User: The target is a thiol-disulfide isomerase or thioredoxin from Thiohalomonas denitrificans.

Target sequence: MKDMILRSASLVFLSLFFATAAPAASAPDAVWSVEGGELRLEQLRGKVVYLDFWASWCAPCRKSFPFMNELQTRYGEQGLVVVAVNLDKDRKLVEQFLAKYPAQFTVAYDPKGETAERFGLKGMPSSYLIDRDGEIRLSHVGFRDEDSRELEAGIRNVLEH

Starting minibinder: MSERAEKFKKELYRELTKILGAGVRLKLVELPKPDSYRLYVNYIRPKNFAEIGSIIQRIAQKYDLDVEAEMRSVDDNGRPLPGDRI

Computed backbone of the complex, before any changes:
């Protein structure tokens, strides 16, 4: 009777939540306003891009900013470019957020949400790891503190290959 | 929860159901700072994030509340989708 036991069951399902290895898909074309001009995603070919969609009202987005600063600092010389695409319509809200959570990476603006729609976001925040050829190698929805280890491992893998 | 927060929640529900459908659920949790809340938005078909964010902020401003939000995708039974853990 007790033998059926092992209650181990709850841990088994963690392996089922990773992204399947979908065929690599090209990232959609995108052009954003940035401080000082425009950023065209096509111009980042040859770099590995960590692309993040965020907004000032988004509570989990505050947790991802320190992580993205660390990524840019740690991997920038290896060809990582962190781009955080903002969805707020009011730039004052962005300025207030950035005063509290400074960015050491590129902040881009998508106030109409057009590029967010082209990427097909499933939640906020959403992030995409884009390789040097412009192919999406990983996507992630949300951000919790425990996500950073897996995301960083994925980034290192794409940087090396 | 204050009268202003109740009015915020009712008005937001009306506006968001126009975009997200009747399956949307809202939960408003009071934060330690005065007039500050965390909003949870649960919905089945995630889209229009810029518009939804604009609506949340506009109605929060109307009722003089400081609102931050977390948006979660759920299945037809209201359960979190894979990868949407809080």
């Amino acid at each position: 009777m007790k033998d059926m036991i092992l209650r181990s069951a709850s841990l088994v399902f963690l392996s089922l939540f990773f992204a399947t290895a979908a065929p690599a898909a090209s990232a959609p074309d995108a052009v954003w306003s940035v401080e000082g001009g425009e950023l065209r995603l096509e111009q980042l070919r040859g770099k590995v891009v960590y692309l993040d969609f965020w907004a000032s009202w988004c509570a989990p987005c505050r947790k991802s900013f320190p992580f993205m600063n660390e990524l840019q600092t740690r991997y920038g010389e290896q060809g990582l470019v962190v781009v955080a695409v903002n969805l707020d319509k009011d730039r004052k809200l962005v300025e207030q957020f950035l005063a509290k959570y400074p960015a050491q990476f590129t902040v881009a603006y998508d106030p109409k949400g057009e590029t967010a729609e082209r990427f097909g976001l499933k939640g906020m925040p959403s992030s995409y790891l884009i390789d040097r050829d412009g192919e999406i190698r990983l996507s992630h929805v949300g951000f919790r503190d425990e996500d950073s280890r897996e995301l960083e491992a994925g980034i290192r893998n794409v940087l090396e290959h | 929860m204050s009268e202003r927060a109740e009015k915020f929640k009712k008005e937001l529900y009306r506006e968001l159901t126009k975009i997200l459908g009747a399956g949307v659920r809202l939960k408003l949790v009071e934060l330690p700072k005065p007039d500050s809340y965390r909003l949870y938005v649960n919905y089945i078909r995630p889209k229009n994030f810029a518009e939804i964010g604009s609506i949340i902020q506009r109605i929060a401003q109307k009722y003089d509340l400081d609102v931050e939000a977390e948006m979660r995708s759920v299945d037809d039974n209201g359960r979190p989708l894979p990868g949407d853990r809080i």

All structures and binding effects discussed here are predicted by computation, not measured in a laboratory.

What does Gly53Phe/Glu68Gln do to the binder?

Expert: It brings a large predicted loss, with no reliable binding pose. In the starting design, helix residue Gly53 grazes the target's Trp57, while strand residue Glu68 rests on the target's Ala59 and forms a salt bridge with its Arg62. Phenylalanine may crowd Trp57, and glutamine removes the charge, but their effects cannot be separated.

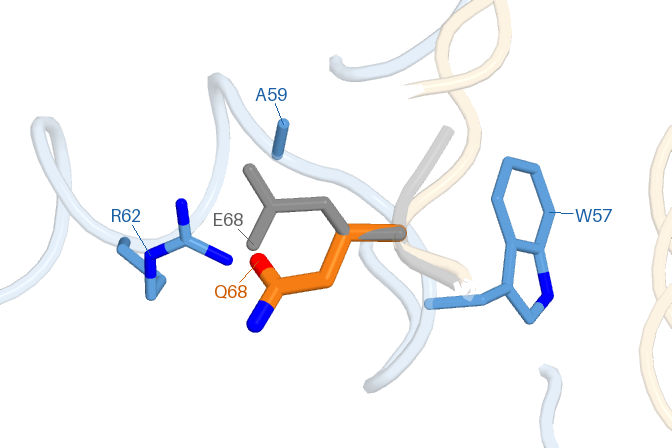
Glu68Gln is laid onto the earlier pose near Trp57, Ala59 and Arg62, with the old side chain gray, the new one orange and target residues blue. In every panel, a dashed line is a polar contact in that particular model; a bond that most other predictions lack is treated as absent in the text.

User: What about Phe49Arg/Asp84Asn?

Expert: Predicted affinity decreases sharply, and the model finds no convincing pose. Phe49, on the binder's second helix, packs against the target's Leu121, Gly123 and Met124, whereas loop residue Asp84 only brushes its Val141. Putting a charge into that nonpolar patch is a plausible cause.

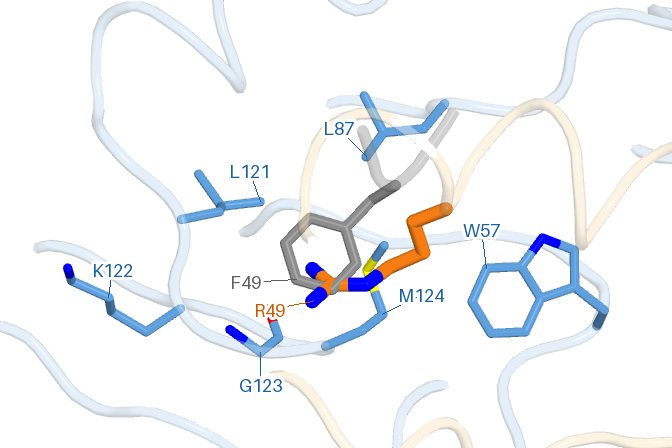
Phe49Arg is shown with target residues Leu121, Gly123 and Met124.

User: How does Ala22Pro/Met71Val/Pro82Arg fare?

Expert: It is predicted to improve binding and becomes the template, the design that further substitutions build on. Strand residue Val71 keeps methionine's packing on the target's Trp57 and adds a backbone hydrogen bond to its Met124. In the binder's tail, Arg82 pairs backbones with target Val141, Asp84 bonds to target Ser139, and Arg85 settles on target Leu138. Position 22 has no steady contact either way.

Valine suits strands, and replacing proline frees a backbone NH, so either could promote the added bonding.

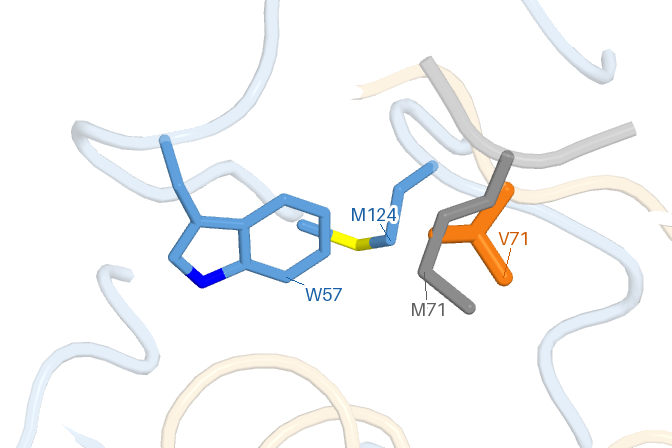
Met71Val is shown with target residues Trp57 and Met124.

User: And Asn48Ser/Glu70Lys on that template?

Expert: This candidate scores far below it and has no dependable pose. The template's loop residue Asn48 bonds through its backbone to target Glu117, and Glu70 lies against target Pro60. Serine might alter the loop, or the charge reversal might be unfavorable near the target's Arg144.

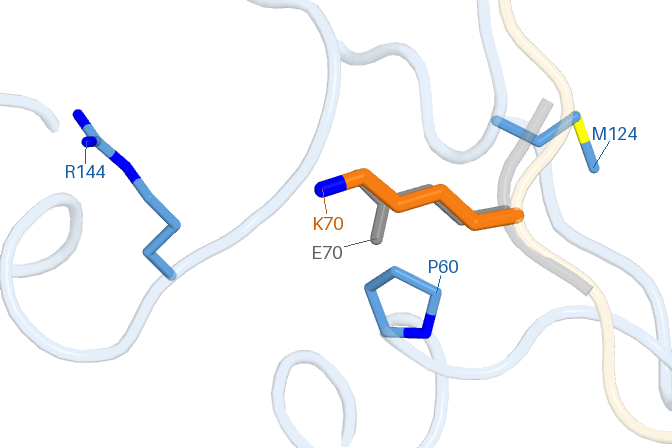
Glu70Lys is shown with target residues Pro60, Met124 and Arg144.

User: What happens with Ala50Phe/Gly83Leu?

Expert: The pair is predicted to destabilize the complex greatly. Helix residue Ala50 lightly touches the target around Leu87 and Lys112. Phe50 packs on target Asp88 and Lys89, but the binder shifts and loses the bond from Asn48 to target Glu117. In the tail, Leu83 gives up glycine's faint contacts. The larger side chains may not fit the original pose.

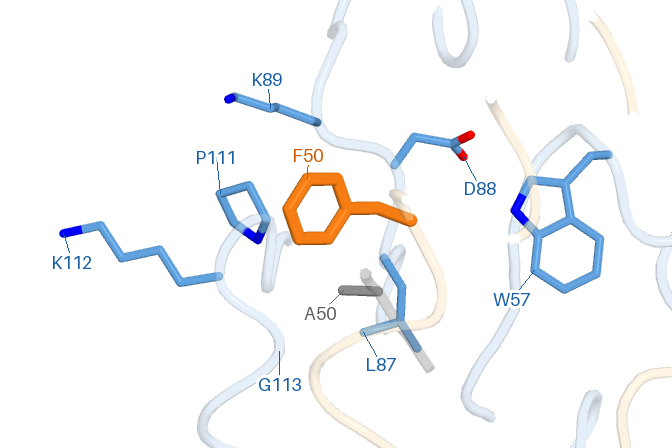
Ala50Phe is shown with target residues Leu87, Asp88, Lys89 and Lys112.

User: What is predicted for Asn48Ile/Gly53Val/Arg72Lys?

Expert: A large loss, with no trustworthy pose. In the template, Asn48 bonds to target Glu117, Gly53 skims target Trp57, and strand residue Arg72 sits loosely by target Lys122, Gly123 and Val141. Crowding at 53 is again possible, though any of the three could be responsible.

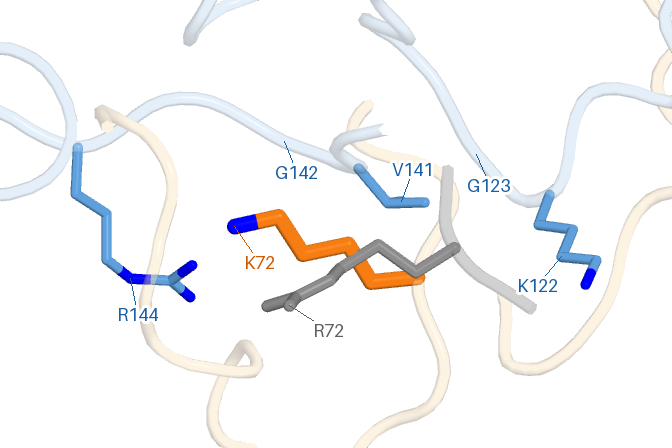
Arg72Lys is laid onto the earlier pose near target residues Lys122, Gly123 and Val141.

User: How about Arg72Lys/Ser73Arg/Arg82Phe?

Expert: Predicted affinity decreases. Arg73 keeps serine's backbone pairing with target Lys122 but places a positive charge beside that lysine. Phe82 packs on target Val141 instead of bonding to it, Lys72 no longer reaches it, and Asp84 releases target Ser139. Repulsion and a looser tail may both contribute.

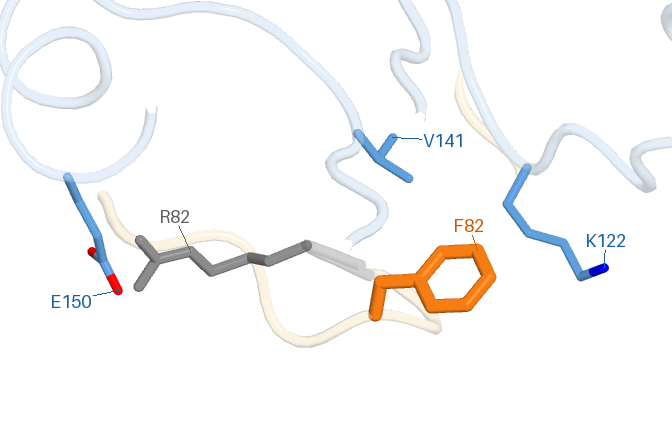
Arg82Phe is shown with target residues Lys122, Val141 and Glu150.

User: What does Gly53Ser/Ala69Ser do?

Expert: It is predicted to impair binding severely, leaving the pose unresolved. The template's Ala69 packs on target Trp57 and pairs its backbone with both Trp57 and Ala59. Gly53 borders the same tryptophan, so this spot may have little tolerance for extra bulk or polarity.

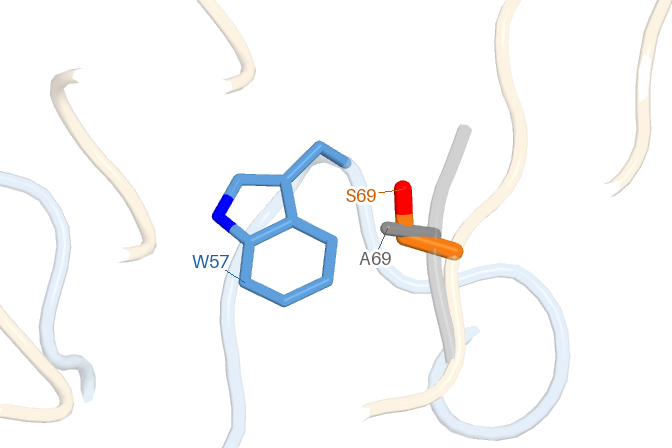
Ala69Ser is shown with target residue Trp57.

User: And Arg38His/Ser54Tyr?

Expert: Predicted binding is essentially unchanged, so the template stays. On the binder's second strand, His38 has less contact with target Ala59 than arginine does. Helix residue Tyr54 rests on target Lys89 as serine does, while the binder's Gln57 loses its bond to target Ser56. Both positions seem tolerant, unless the effects cancel.

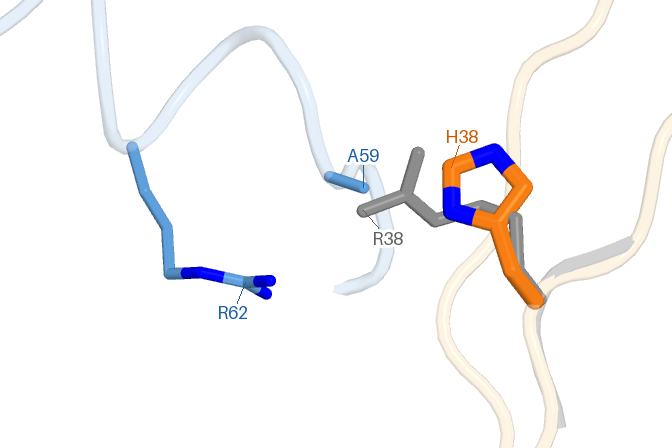
Arg38His is shown with target residues Ala59 and Arg62.

User: Where does Phe49Ala/Gly83Gln land?

Expert: It scores far below the template. Ala49 packs only on target Met124, giving up Leu121 and Gly123. Gln83 gains packing on target Val141, but its neighbor Arg82 loses the backbone bond there, and Asn48 lets go of target Glu117. Alanine probably leaves the nonpolar patch underfilled.

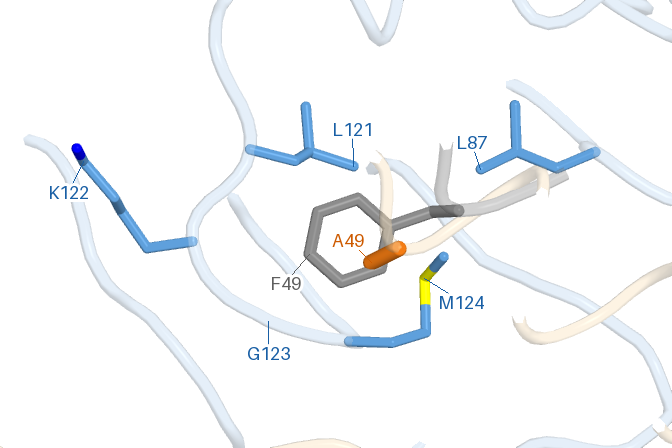
Phe49Ala is shown with target residues Leu121, Gly123 and Met124.

User: What about Gln57Glu/Ala69Val/Arg82Trp?

Expert: The predicted loss is large, and no credible pose emerges. In the template, helix residue Gln57 bonds to target Ser56 and Asp88 and lies on target Trp57. Glutamate could repel Asp88, Val69 could crowd the tryptophan, and Trp82 could disturb the tail's pairing with target Val141.

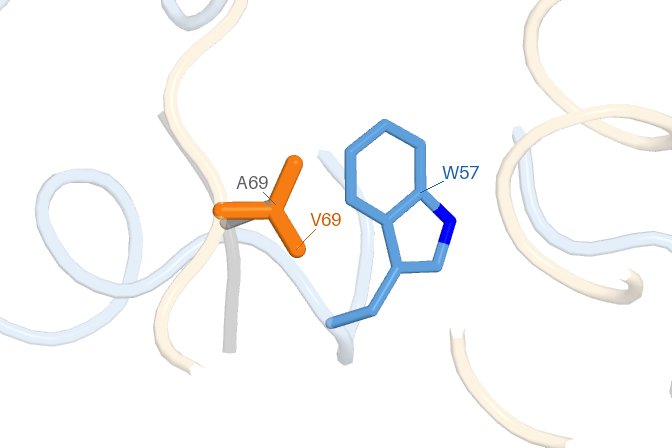
Ala69Val is shown with target residue Trp57.

User: How does Lys47Arg/Glu70Asp compare?

Expert: It gives a predicted gain and becomes the template. Loop residue Arg47 only grazes target Glu117, as lysine does, and Asp70 keeps glutamate's packing on target Pro60. The binder's Glu68 adds packing on target Arg62, while Arg82 loses its bond to target Val141. Both substitutions preserve charge, and the contacts do not clearly explain the gain.

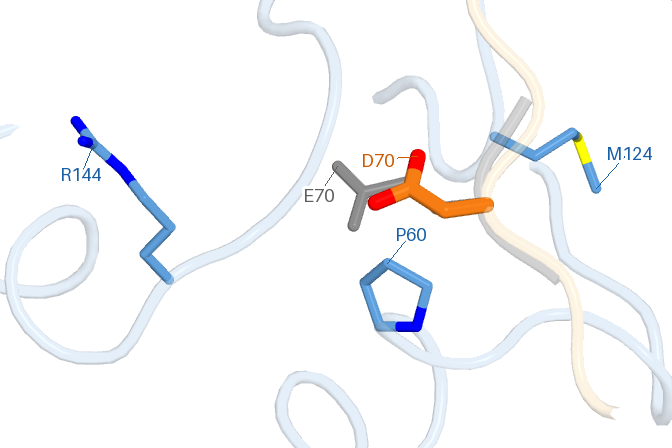
Glu70Asp is shown with target residues Pro60, Met124 and Arg144.

User: What comes of Phe49Met/Glu68Ser?

Expert: Predicted affinity increases, and both are carried into the template. Met49 retains the target's Leu121, Gly123 and Met124, trading Lys122 for Leu87. Its flexible chain may fit this patch better than a rigid ring. Ser68 stays on target Ala59 without the salt bridge to Arg62, so that bridge appears dispensable. Arg82 gains a backbone bond to target Lys122, and Asp70 leaves target Pro60.

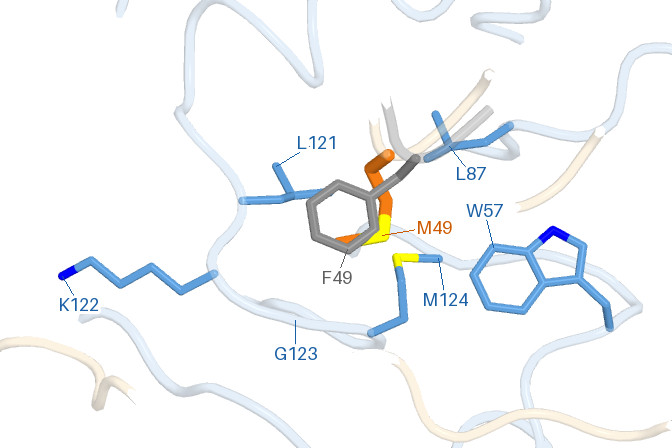
Phe49Met is shown with target residues Leu87, Leu121, Gly123 and Met124.

User: And Met49Leu/Ala50Ser/Arg72Phe?

Expert: Together they are predicted to destabilize the complex substantially. Leu49 misses target Leu87, although Ser50 bonds to the target backbone at Leu87 and Pro111. Phe72 lacks the packing that Arg72 now makes on target Val141, and the bonds from Asn48 and Arg82 disappear. The new polar contacts apparently cannot compensate.

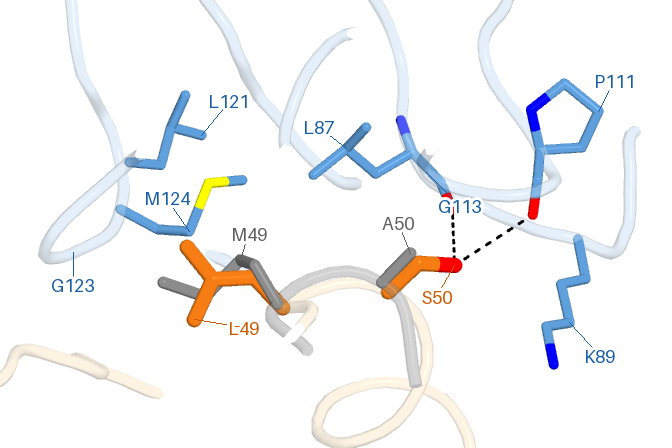
Met49Leu/Ala50Ser is shown with target residues Leu87, Pro111, Leu121 and Met124.

User: What does Arg38Ile/Leu81Phe/Arg85Tyr do?

Expert: It is predicted to impair binding. In the tail, Tyr85 trades arginine's salt bridge with target Glu150 for packing on Leu138, and Phe81 keeps target Lys122 while adding Val141. Ile38 hardly reaches target Ala59, and the bonds to target Glu117 and from Arg82 are lost. These losses may outweigh the extra nonpolar contact.

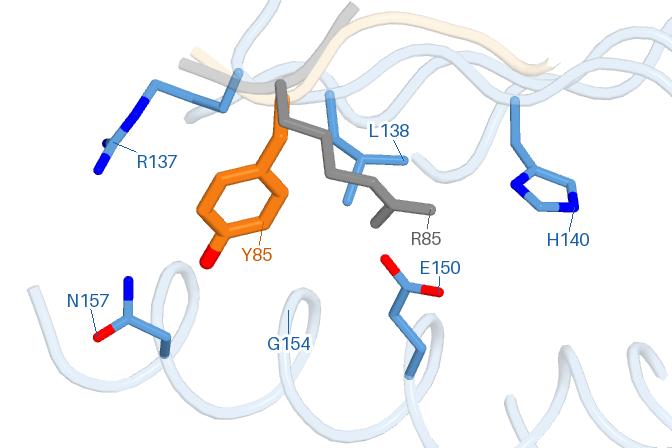
Arg85Tyr is shown with target residues Leu138 and Glu150.

User: How does Tyr43His/Met49Leu fare?

Expert: Predicted affinity decreases steeply, and the binder shifts. Strand residue His43 loses tyrosine's light touch on target Leu121, while Leu49 loses target Leu87 and Met124. The move also brings the binder's Lys33 near target Lys63, a like charge. Both leucine candidates miss Leu87, suggesting that methionine's reach matters, though neither isolates the substitution.

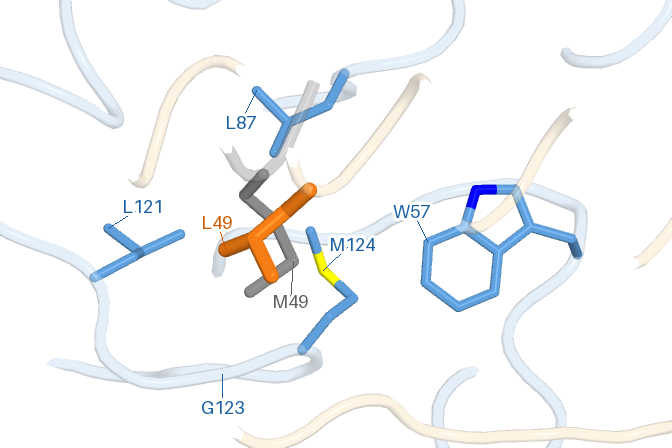
Met49Leu is shown with target residues Leu87, Leu121, Gly123 and Met124.

User: What about Pro46Ala/Arg72Lys?

Expert: It scores far below the template. Loop residue Ala46 still packs on target Lys122, but Lys72 loses arginine's packing on target Val141, and Arg82 moves its backbone bond from Lys122 to Val141. These modest changes do not fully explain the drop, and losing proline's rigidity may add to it.

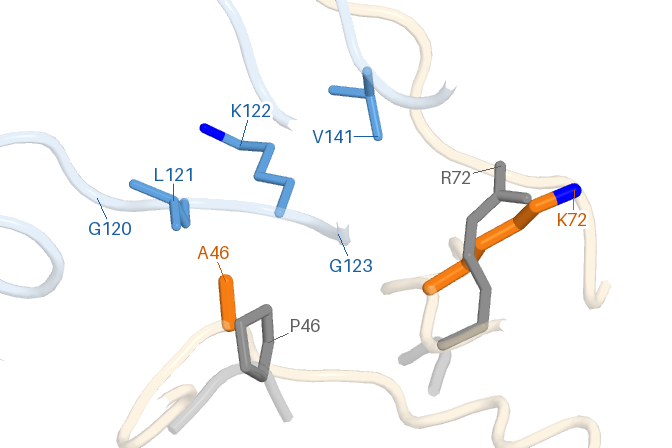
Pro46Ala/Arg72Lys is shown with target residues Lys122, Gly123 and Val141.

User: Which design is best overall?

Expert: The template carrying Ala22Pro/Lys47Arg/Phe49Met/Glu68Ser/Glu70Asp/Met71Val/Pro82Arg. It shows a large predicted gain over the start, with a confidently modelled interface.

Final sequence: MSERAEKFKKELYRELTKILGPGVRLKLVELPKPDSYRLYVNYIRPRNMAEIGSIIQRIAQKYDLDVSADVRSVDDNGRPLRGDRI

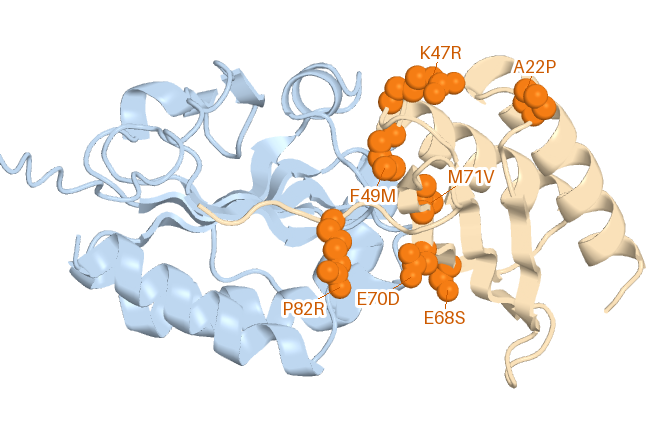
The final complex is shown with the target pale blue, the binder pale orange and side chains that differ from the start as orange spheres.

User: What does this target want from a binder?

Expert: The predictions favor a strand that pairs its backbone with the target, with Ala69 at target Trp57 and Ala59, Val71 at Met124, and Ser73 at Lys122. Beside it, they favor a long, flexible, nonpolar residue such as Met49, spanning the target's Leu87, Leu121 and Met124. Around target Trp57, the preferred binder residues are small Gly53 and Ala69, with neutral Gln57 bonding to target Ser56 and Asp88.

The binder's tail extends the interface through backbone bonds from Arg82, Asp84 and Ile86. Its charges complement the target, with Asp84 meeting Lys122 and Arg85 meeting Glu150. Pro46 and Arg72 are worth keeping, as is Asn48, whose bond to target Glu117 vanishes in many lower-scoring candidates.

Since the substitutions come in groups, the cautions are inferences. The predictions disfavor charge or a tiny side chain at binder position 49, bulk at 50, 53, 69 or 83, and positive charge at 70 or 73. Added contacts seem to help little when they displace the pose or its backbone bonds.